# A nanobody at the surface of a CRM domain

The starting design is a 121-residue nanobody that sits against a CRM domain-containing protein from Verrucomicrobiota, using both its framework and its CDR loops.

Target: MSAPLTTRQICDLRGRAQRLEAVLKLGKLGITDGFLKSVNEALDQHELIKIKFADLKDQKRELAPQLATLTTSTLVTLIGNVAVLYRQQADPEKRKVDLD

Starting nanobody: QVQLQESGGGVVGPGGSLRLACAFSGRTSSIYVMAWFRQTPGEERDFVAAIKWADGSTSYGDFVEGRFTITRDNAKNTVNLQMNFLKPEDTADYYCAAFVLLNRYERYIYWGQGTQVTVSS

Here is the predicted structure of the unmutated complex.
Amino acid sequence: MSAPLTTRQICDLRGRAQRLEAVLKLGKLGITDGFLKSVNEALDQHELIKIKFADLKDQKRELAPQLATLTTSTLVTLIGNVAVLYRQQADPEKRKVDLD
Amino acid sequence: QVQLQESGGGVVGPGGSLRLACAFSGRTSSIYVMAWFRQTPGEERDFVAAIKWADGSTSYGDFVEGRFTITRDNAKNTVNLQMNFLKPEDTADYYCAAFVLLNRYERYIYWGQGTQVTVSS
């Protein structure tokens, strides 16, 4: 597991996320193997993503941390019905988010 | 290279109980989550329950509503799913899954062959 993000890094990510559009929506089927594949691909491509709870909103407090765990990503914030996830791209040449 | 074998499926009436077991072996040191999913024909596998290997914390899909409990036995390399108050909509193939992270970046999900649970009136 990667080292935890610092408070400064979390605040930086929250600021960057404000301008993002949600790239994925979690629907009535919830977490599926196909949805997990989509989240992992989006994290590999963008590193910082928004996921909107289009359904299952009353379970967002359980499902959002679970998404982060299953994808080995960090739950940066959960505001309203939108979860923000971060995972650093493995290839330094493809990284888009600089936290230093 | 994680091998998984589910057991414990069967036929039960509404309101009944079943206990599923998953034995896993192979390169188990890189497992970060053990989970149960379920699948009906023509659909993707839906998340049922997970247990985080580092601290034993658990989580459940929305439809579980307190009826299922995932537990582990580290000494036997097994994960169990206790299923109570079963409903016809719980009828599915249930799959054990091992979520593996190698080298901080390589993610794999290994799946068992599934065990059928049928809840019929």

Numbering runs sequentially along each chain and follows no antibody scheme. Every structure and binding outcome here is a computer prediction, not a measurement.

In the binder's framework, Arg45 and Phe47 form backbone hydrogen bonds with target Asp33 and Ile31, while Phe37 rests on target Leu36. From CDR2, binder Ser59 hydrogen-bonds to Gln66 on a target helix. Binder Tyr32 in CDR1 and Phe99 in CDR3 meet Leu70 on that helix, and binder Arg107 reaches target Thr72 and Arg87.

Each round makes one mutation in the template, the best design so far, and is judged against it.

## CDR2 and CDR3 on the target's helices and loops

Once Ala50Gly is introduced, the nanobody becomes a tighter binder in the prediction. Ala50, in CDR2, only grazes target Gln66, and glycine makes no lasting contact. Binder Phe47 also loses its packing on Gln66, so the contacts do not explain the gain. Gly50 joins the template.

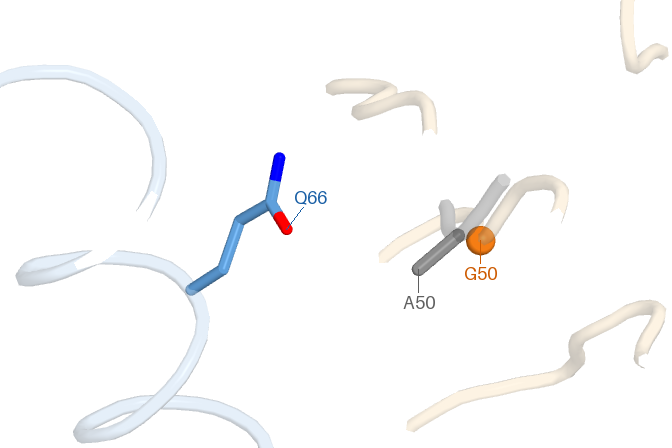
Ala50Gly near target Gln66, with the old side chain in gray, the new one in orange and target residues in blue. Throughout, dashed lines are the polar contacts of just the one model drawn; the discussion ignores those that don't recur across predictions.

As for Phe99Met, the binder ends up with far weaker predicted binding. The CDR3 phenylalanine lies against both Leu36 and Leu70 of the target. Methionine keeps only Leu70, and the binder shifts position. A broad, rigid ring probably bridges the two leucines better than a flexible chain can. Phe99 stays.

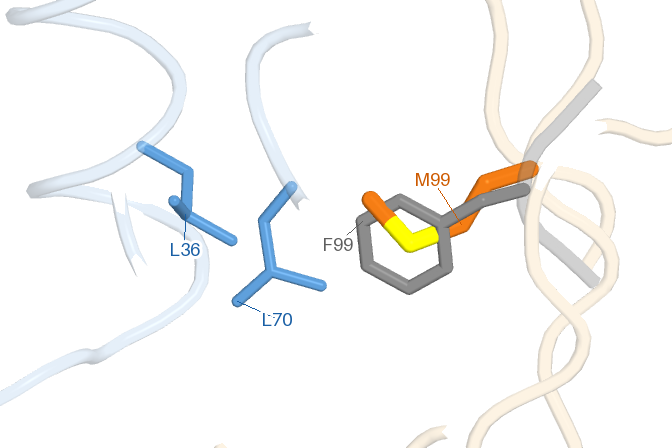
Phe99Met with target Leu36 and Leu70.

Arg107Val greatly weakens predicted binding. This CDR3 arginine hydrogen-bonds to target Thr72 and lies against target Arg87, despite their shared positive charge. With valine, whose short side chain cannot hydrogen-bond, the binder has no reliable placement, so its new contacts cannot be read. The template keeps Arg107.

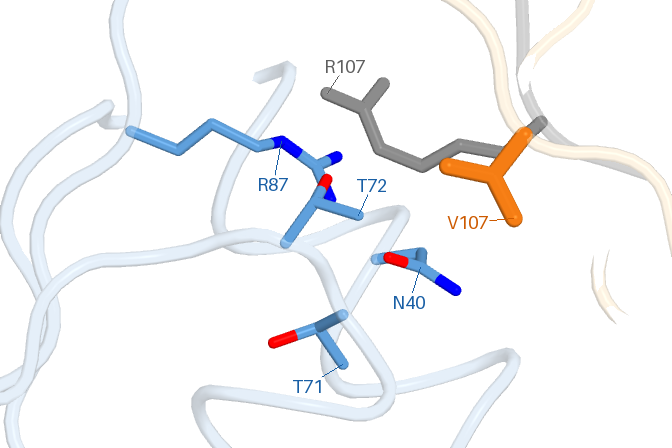
Arg107Val laid onto the template's pose, with target Asn40, Thr71, Thr72 and Arg87.

The Ser59Gly variant is predicted to be better able to bind the target. In the template, this CDR2 serine presses on target Gln66, whereas glycine scarcely reaches it. Binder Phe47 regains Gln66, and binder Phe37 picks up target Asp33. Binder Asp62 trades its packing on target Gln59 for a backbone hydrogen bond, while binder Tyr60 loses a backbone hydrogen bond to Gln66.

Removing the side chain may let the neighboring framework settle more snugly. The template now carries Ala50Gly + Ser59Gly.

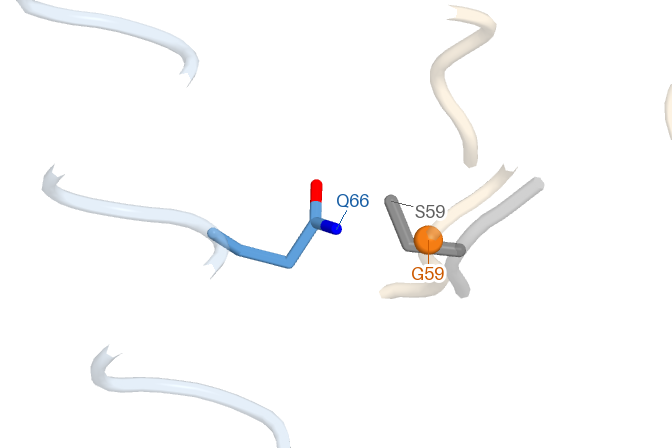
Ser59Gly beside target Gln66.

Arg107Asn: a much worse binder, by prediction. Asparagine can donate hydrogen bonds, but it is far shorter than the arginine that reaches target Thr72 and Arg87. No dependable pose emerges, which suggests that polarity alone is not enough here. The mutation is dropped.

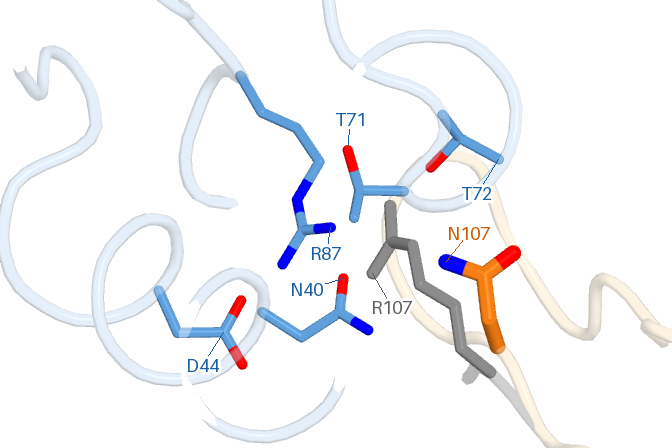
Arg107Asn laid onto the template's pose, with target Asn40, Asp44, Thr71, Thr72 and Arg87.

Once Thr58Gln is introduced, modelled binding is about as tight as before. Both side chains at this CDR2 position only brush target Gln66, so the longer amide appears to find nothing useful to hold. The template retains Thr58.

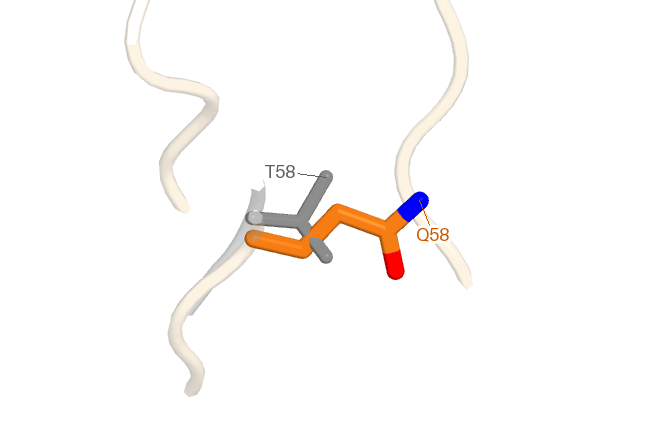
Thr58Gln, with no target residue close enough to be drawn.

As for Gly59Asp, the binder is expected to bind far worse. Aspartate puts a side chain back against target Gln66, and several earlier changes reverse. Binder Phe47 leaves Gln66, Phe37 leaves target Asp33, and Asp62 returns from hydrogen bonding to packing on target Gln59. The added bulk probably props the framework away, and burying a charge may add to the cost. Gly59 stays.

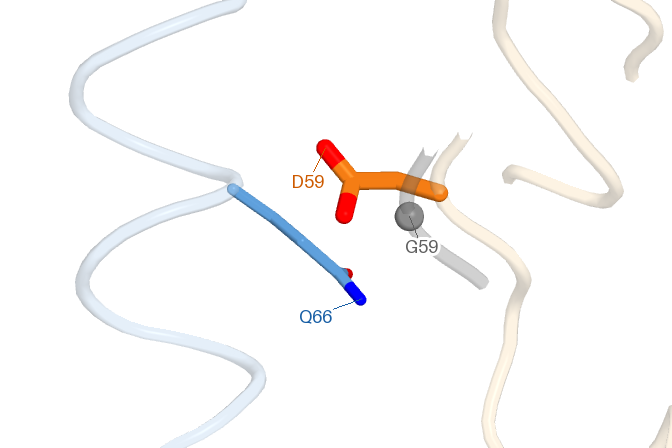
Gly59Asp beside target Gln66.

Arg107Glu sharply weakens computed binding. On charge alone, glutamate looks a better neighbor for target Arg87 than arginine does. Yet it cannot donate the hydrogen bond that arginine can offer target Thr72, and the binder's placement becomes uncertain. Two like charges close together do not necessarily mark a flaw, and the template is unchanged.

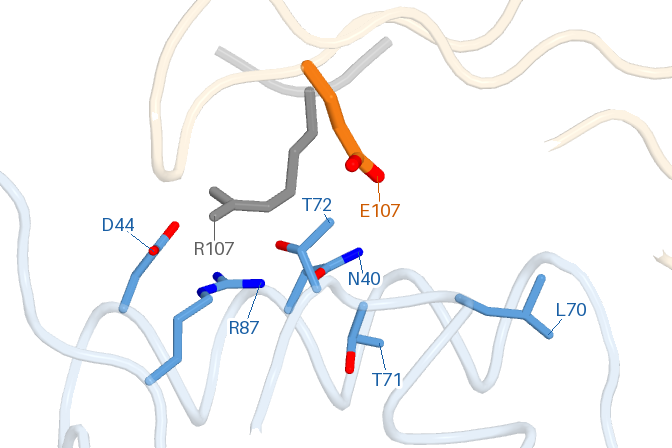
Arg107Glu laid onto the template's pose, with target Asn40, Asp44, Leu70, Thr71, Thr72 and Arg87.

The Arg107Lys variant is predicted to be much less able to bind. Lysine preserves the charge and most of the length, but holds neither Thr72 nor Arg87 of the target and finds no stable partner. The binder moves, and its Tyr32 stops packing on target Leu70. What matters is probably arginine's flat guanidinium group, which can both hydrogen-bond and stack on another arginine. Arg107 remains.

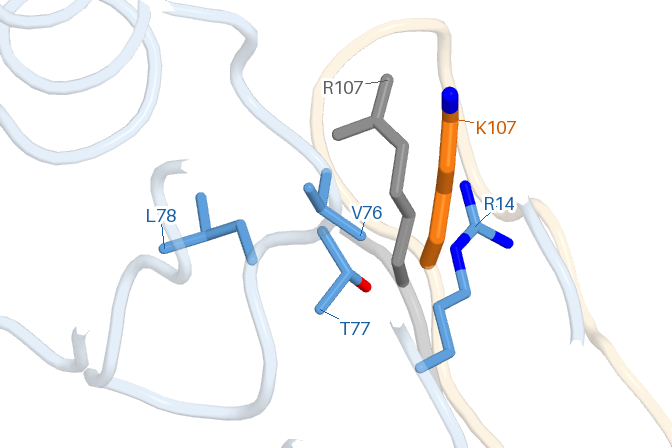
Arg107Lys, with the template laid onto the new pose and target Arg14, Val76, Thr77 and Leu78 drawn.

Lys52Arg: essentially no change in predicted binding. Either residue at this CDR2 position rests on target Thr69, so this contact seems to accept both long, basic side chains. The template keeps Lys52.

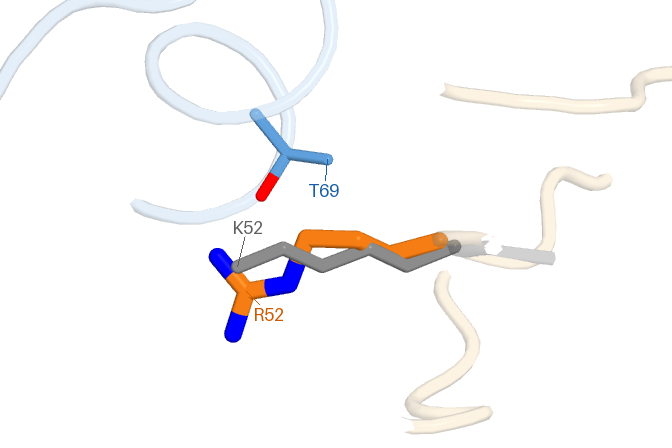
Lys52Arg with target Thr69.

## CDR1 at the end of the Leu70 helix

Once Tyr32Arg is introduced, the nanobody becomes a far weaker binder in the model. Tyrosine covers target Leu70 and Thr72 and hydrogen-bonds to the Leu70 backbone. Arginine still lies on Thr72 and forms hydrogen bonds to it and to the target's Thr69 backbone, but it gives up Leu70. Binder Arg107 also loses its own bond to Thr72. The new polar contacts apparently cannot repay these losses, and Tyr32 stays.

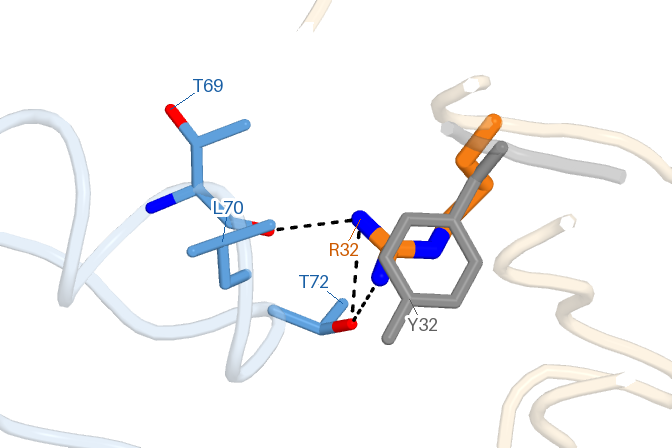
Tyr32Arg with target Thr69, Leu70 and Thr72.

As for Tyr32Leu, predicted binding ends up much worse. Leucine keeps the packing on target Thr72 but loses both contacts with Leu70. Elsewhere, binder Tyr105 gains target Asp91, while binder Asp62 loses its backbone bond to target Gln59. Both replacements abandon Leu70, which suggests that tyrosine's ring and hydroxyl together suit this spot. The template keeps its tyrosine.

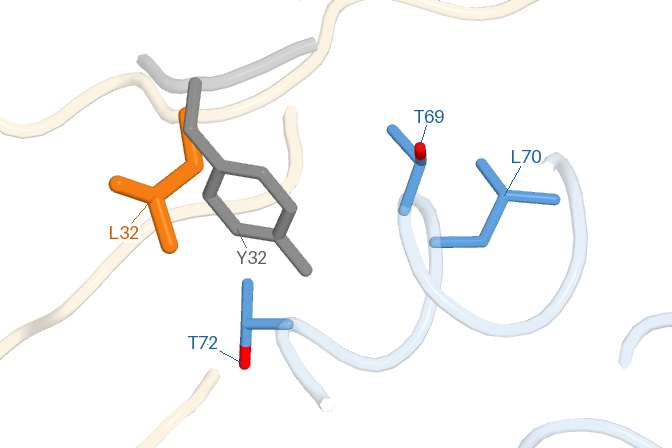
Tyr32Leu with target Thr69, Leu70 and Thr72.

## The CDR3 loop and the Gln66 contact

Arg107Phe severely weakens predicted binding. An aromatic ring could in principle stack on target Arg87, but it has no group to replace the hydrogen bond to target Thr72. Again the binder finds no trustworthy pose, so a large, flat side chain alone seems insufficient. Arg107 is retained.

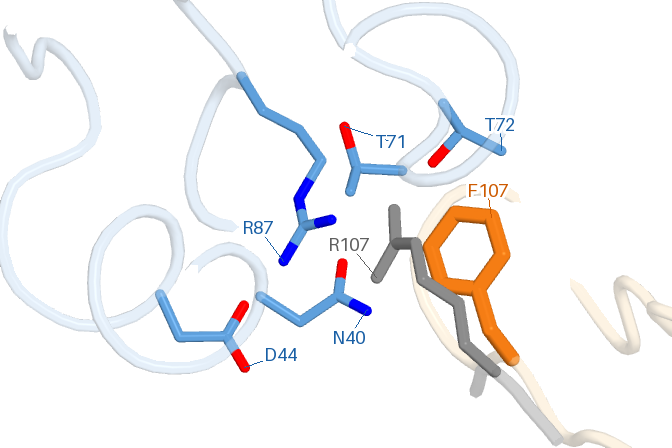
Arg107Phe laid onto the template's pose, with target Asn40, Asp44, Thr71, Thr72 and Arg87.

The Arg104Glu variant is expected to be far less able to bind. This CDR3 arginine only skims target Met1, and glutamate has no persistent contact. The losses appear elsewhere: binder Tyr32, Phe37 and Phe47 stop packing on target Leu70, Asp33 and Gln66, respectively, although binder Asp62 gains packing on target Gln59. The local contacts do not explain so large an effect, but the charge reversal may disturb the loop's shape. Arg104 stays.

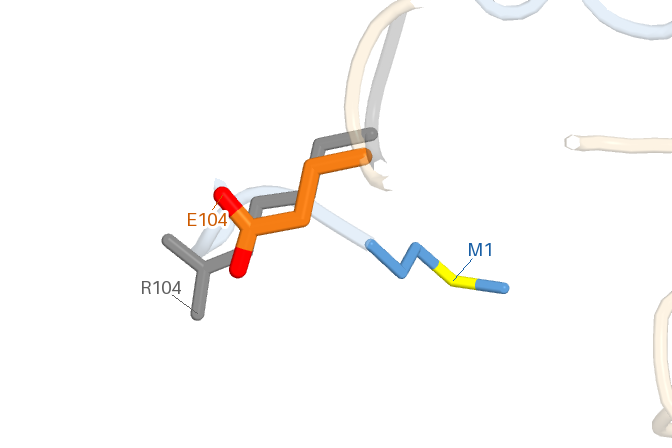
Arg104Glu near target Met1.

Gly59Ala: a worse binder in the prediction, though the drop is smaller than with aspartate. The added methyl group meets target Gln66, and binder Val33 gains packing on target Leu70. However, binder Phe37 loses target Asp33, and Asp62 loses its backbone bond to target Gln59. Serine, aspartate and alanine all press on Gln66 and all fare worse than glycine, so even a small side chain seems to get in the way. Gly59 is kept.

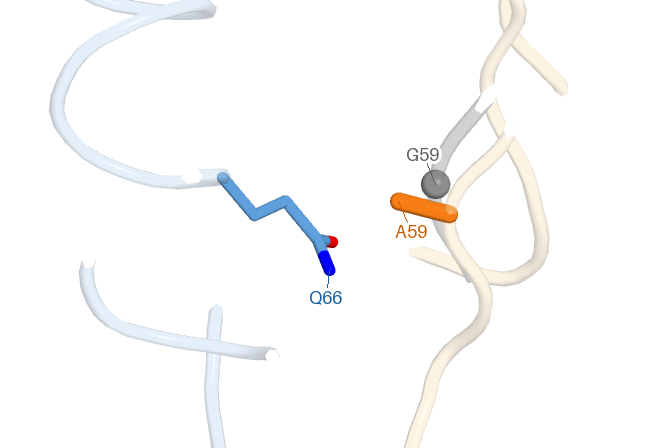
Gly59Ala beside target Gln66.

Once Leu101Tyr is introduced, computed binding becomes far weaker. Both residues at this CDR3 position make only glancing contact with target Met1 and Thr72. However, binder Tyr32 loses its packing and hydrogen bond at target Leu70, and binder Arg107 loses its bond to Thr72. The larger ring probably displaces these neighbors, and the template keeps Leu101.

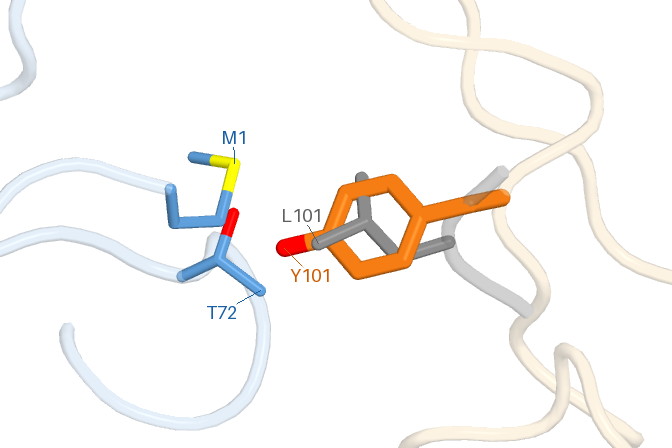
Leu101Tyr with target Met1 and Thr72.

## The interface as a whole

The best design is Ala50Gly + Ser59Gly. It is predicted to bind far better than the starting nanobody, and its interface is modelled with confidence.

Final nanobody: QVQLQESGGGVVGPGGSLRLACAFSGRTSSIYVMAWFRQTPGEERDFVAGIKWADGSTGYGDFVEGRFTITRDNAKNTVNLQMNFLKPEDTADYYCAAFVLLNRYERYIYWGQGTQVTVSS

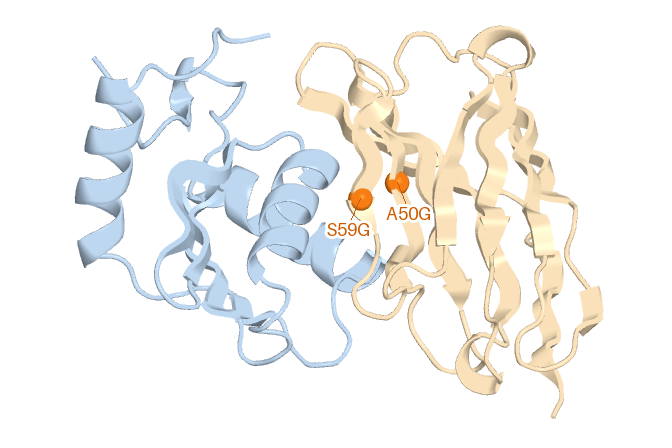
The whole final complex, with the target in pale blue, the binder in pale orange and the positions that differ from the start as orange spheres.

The predictions favor a binder that covers the target's exposed leucines with aromatic rings. Binder Phe99 spans Leu36 and Leu70, and Tyr32 both packs on Leu70 and hydrogen-bonds to its backbone. At binder position 107 they favor arginine, which engages target Thr72 and Arg87 as none of the replacements is seen to do. Framework Phe37, Arg45 and Phe47 carry the contact around target Ile31, Asp33 and Leu36, though their roles are untested by mutation.

Facing target Gln66, the predictions favor glycine at binder positions 50 and 59, while positions 52 and 58 tolerate the substitutions tried. They disfavor adding a side chain at 59, enlarging Leu101 to tyrosine, reversing the charge of Arg104, or giving up the hold on Leu70 in exchange for new polar contacts.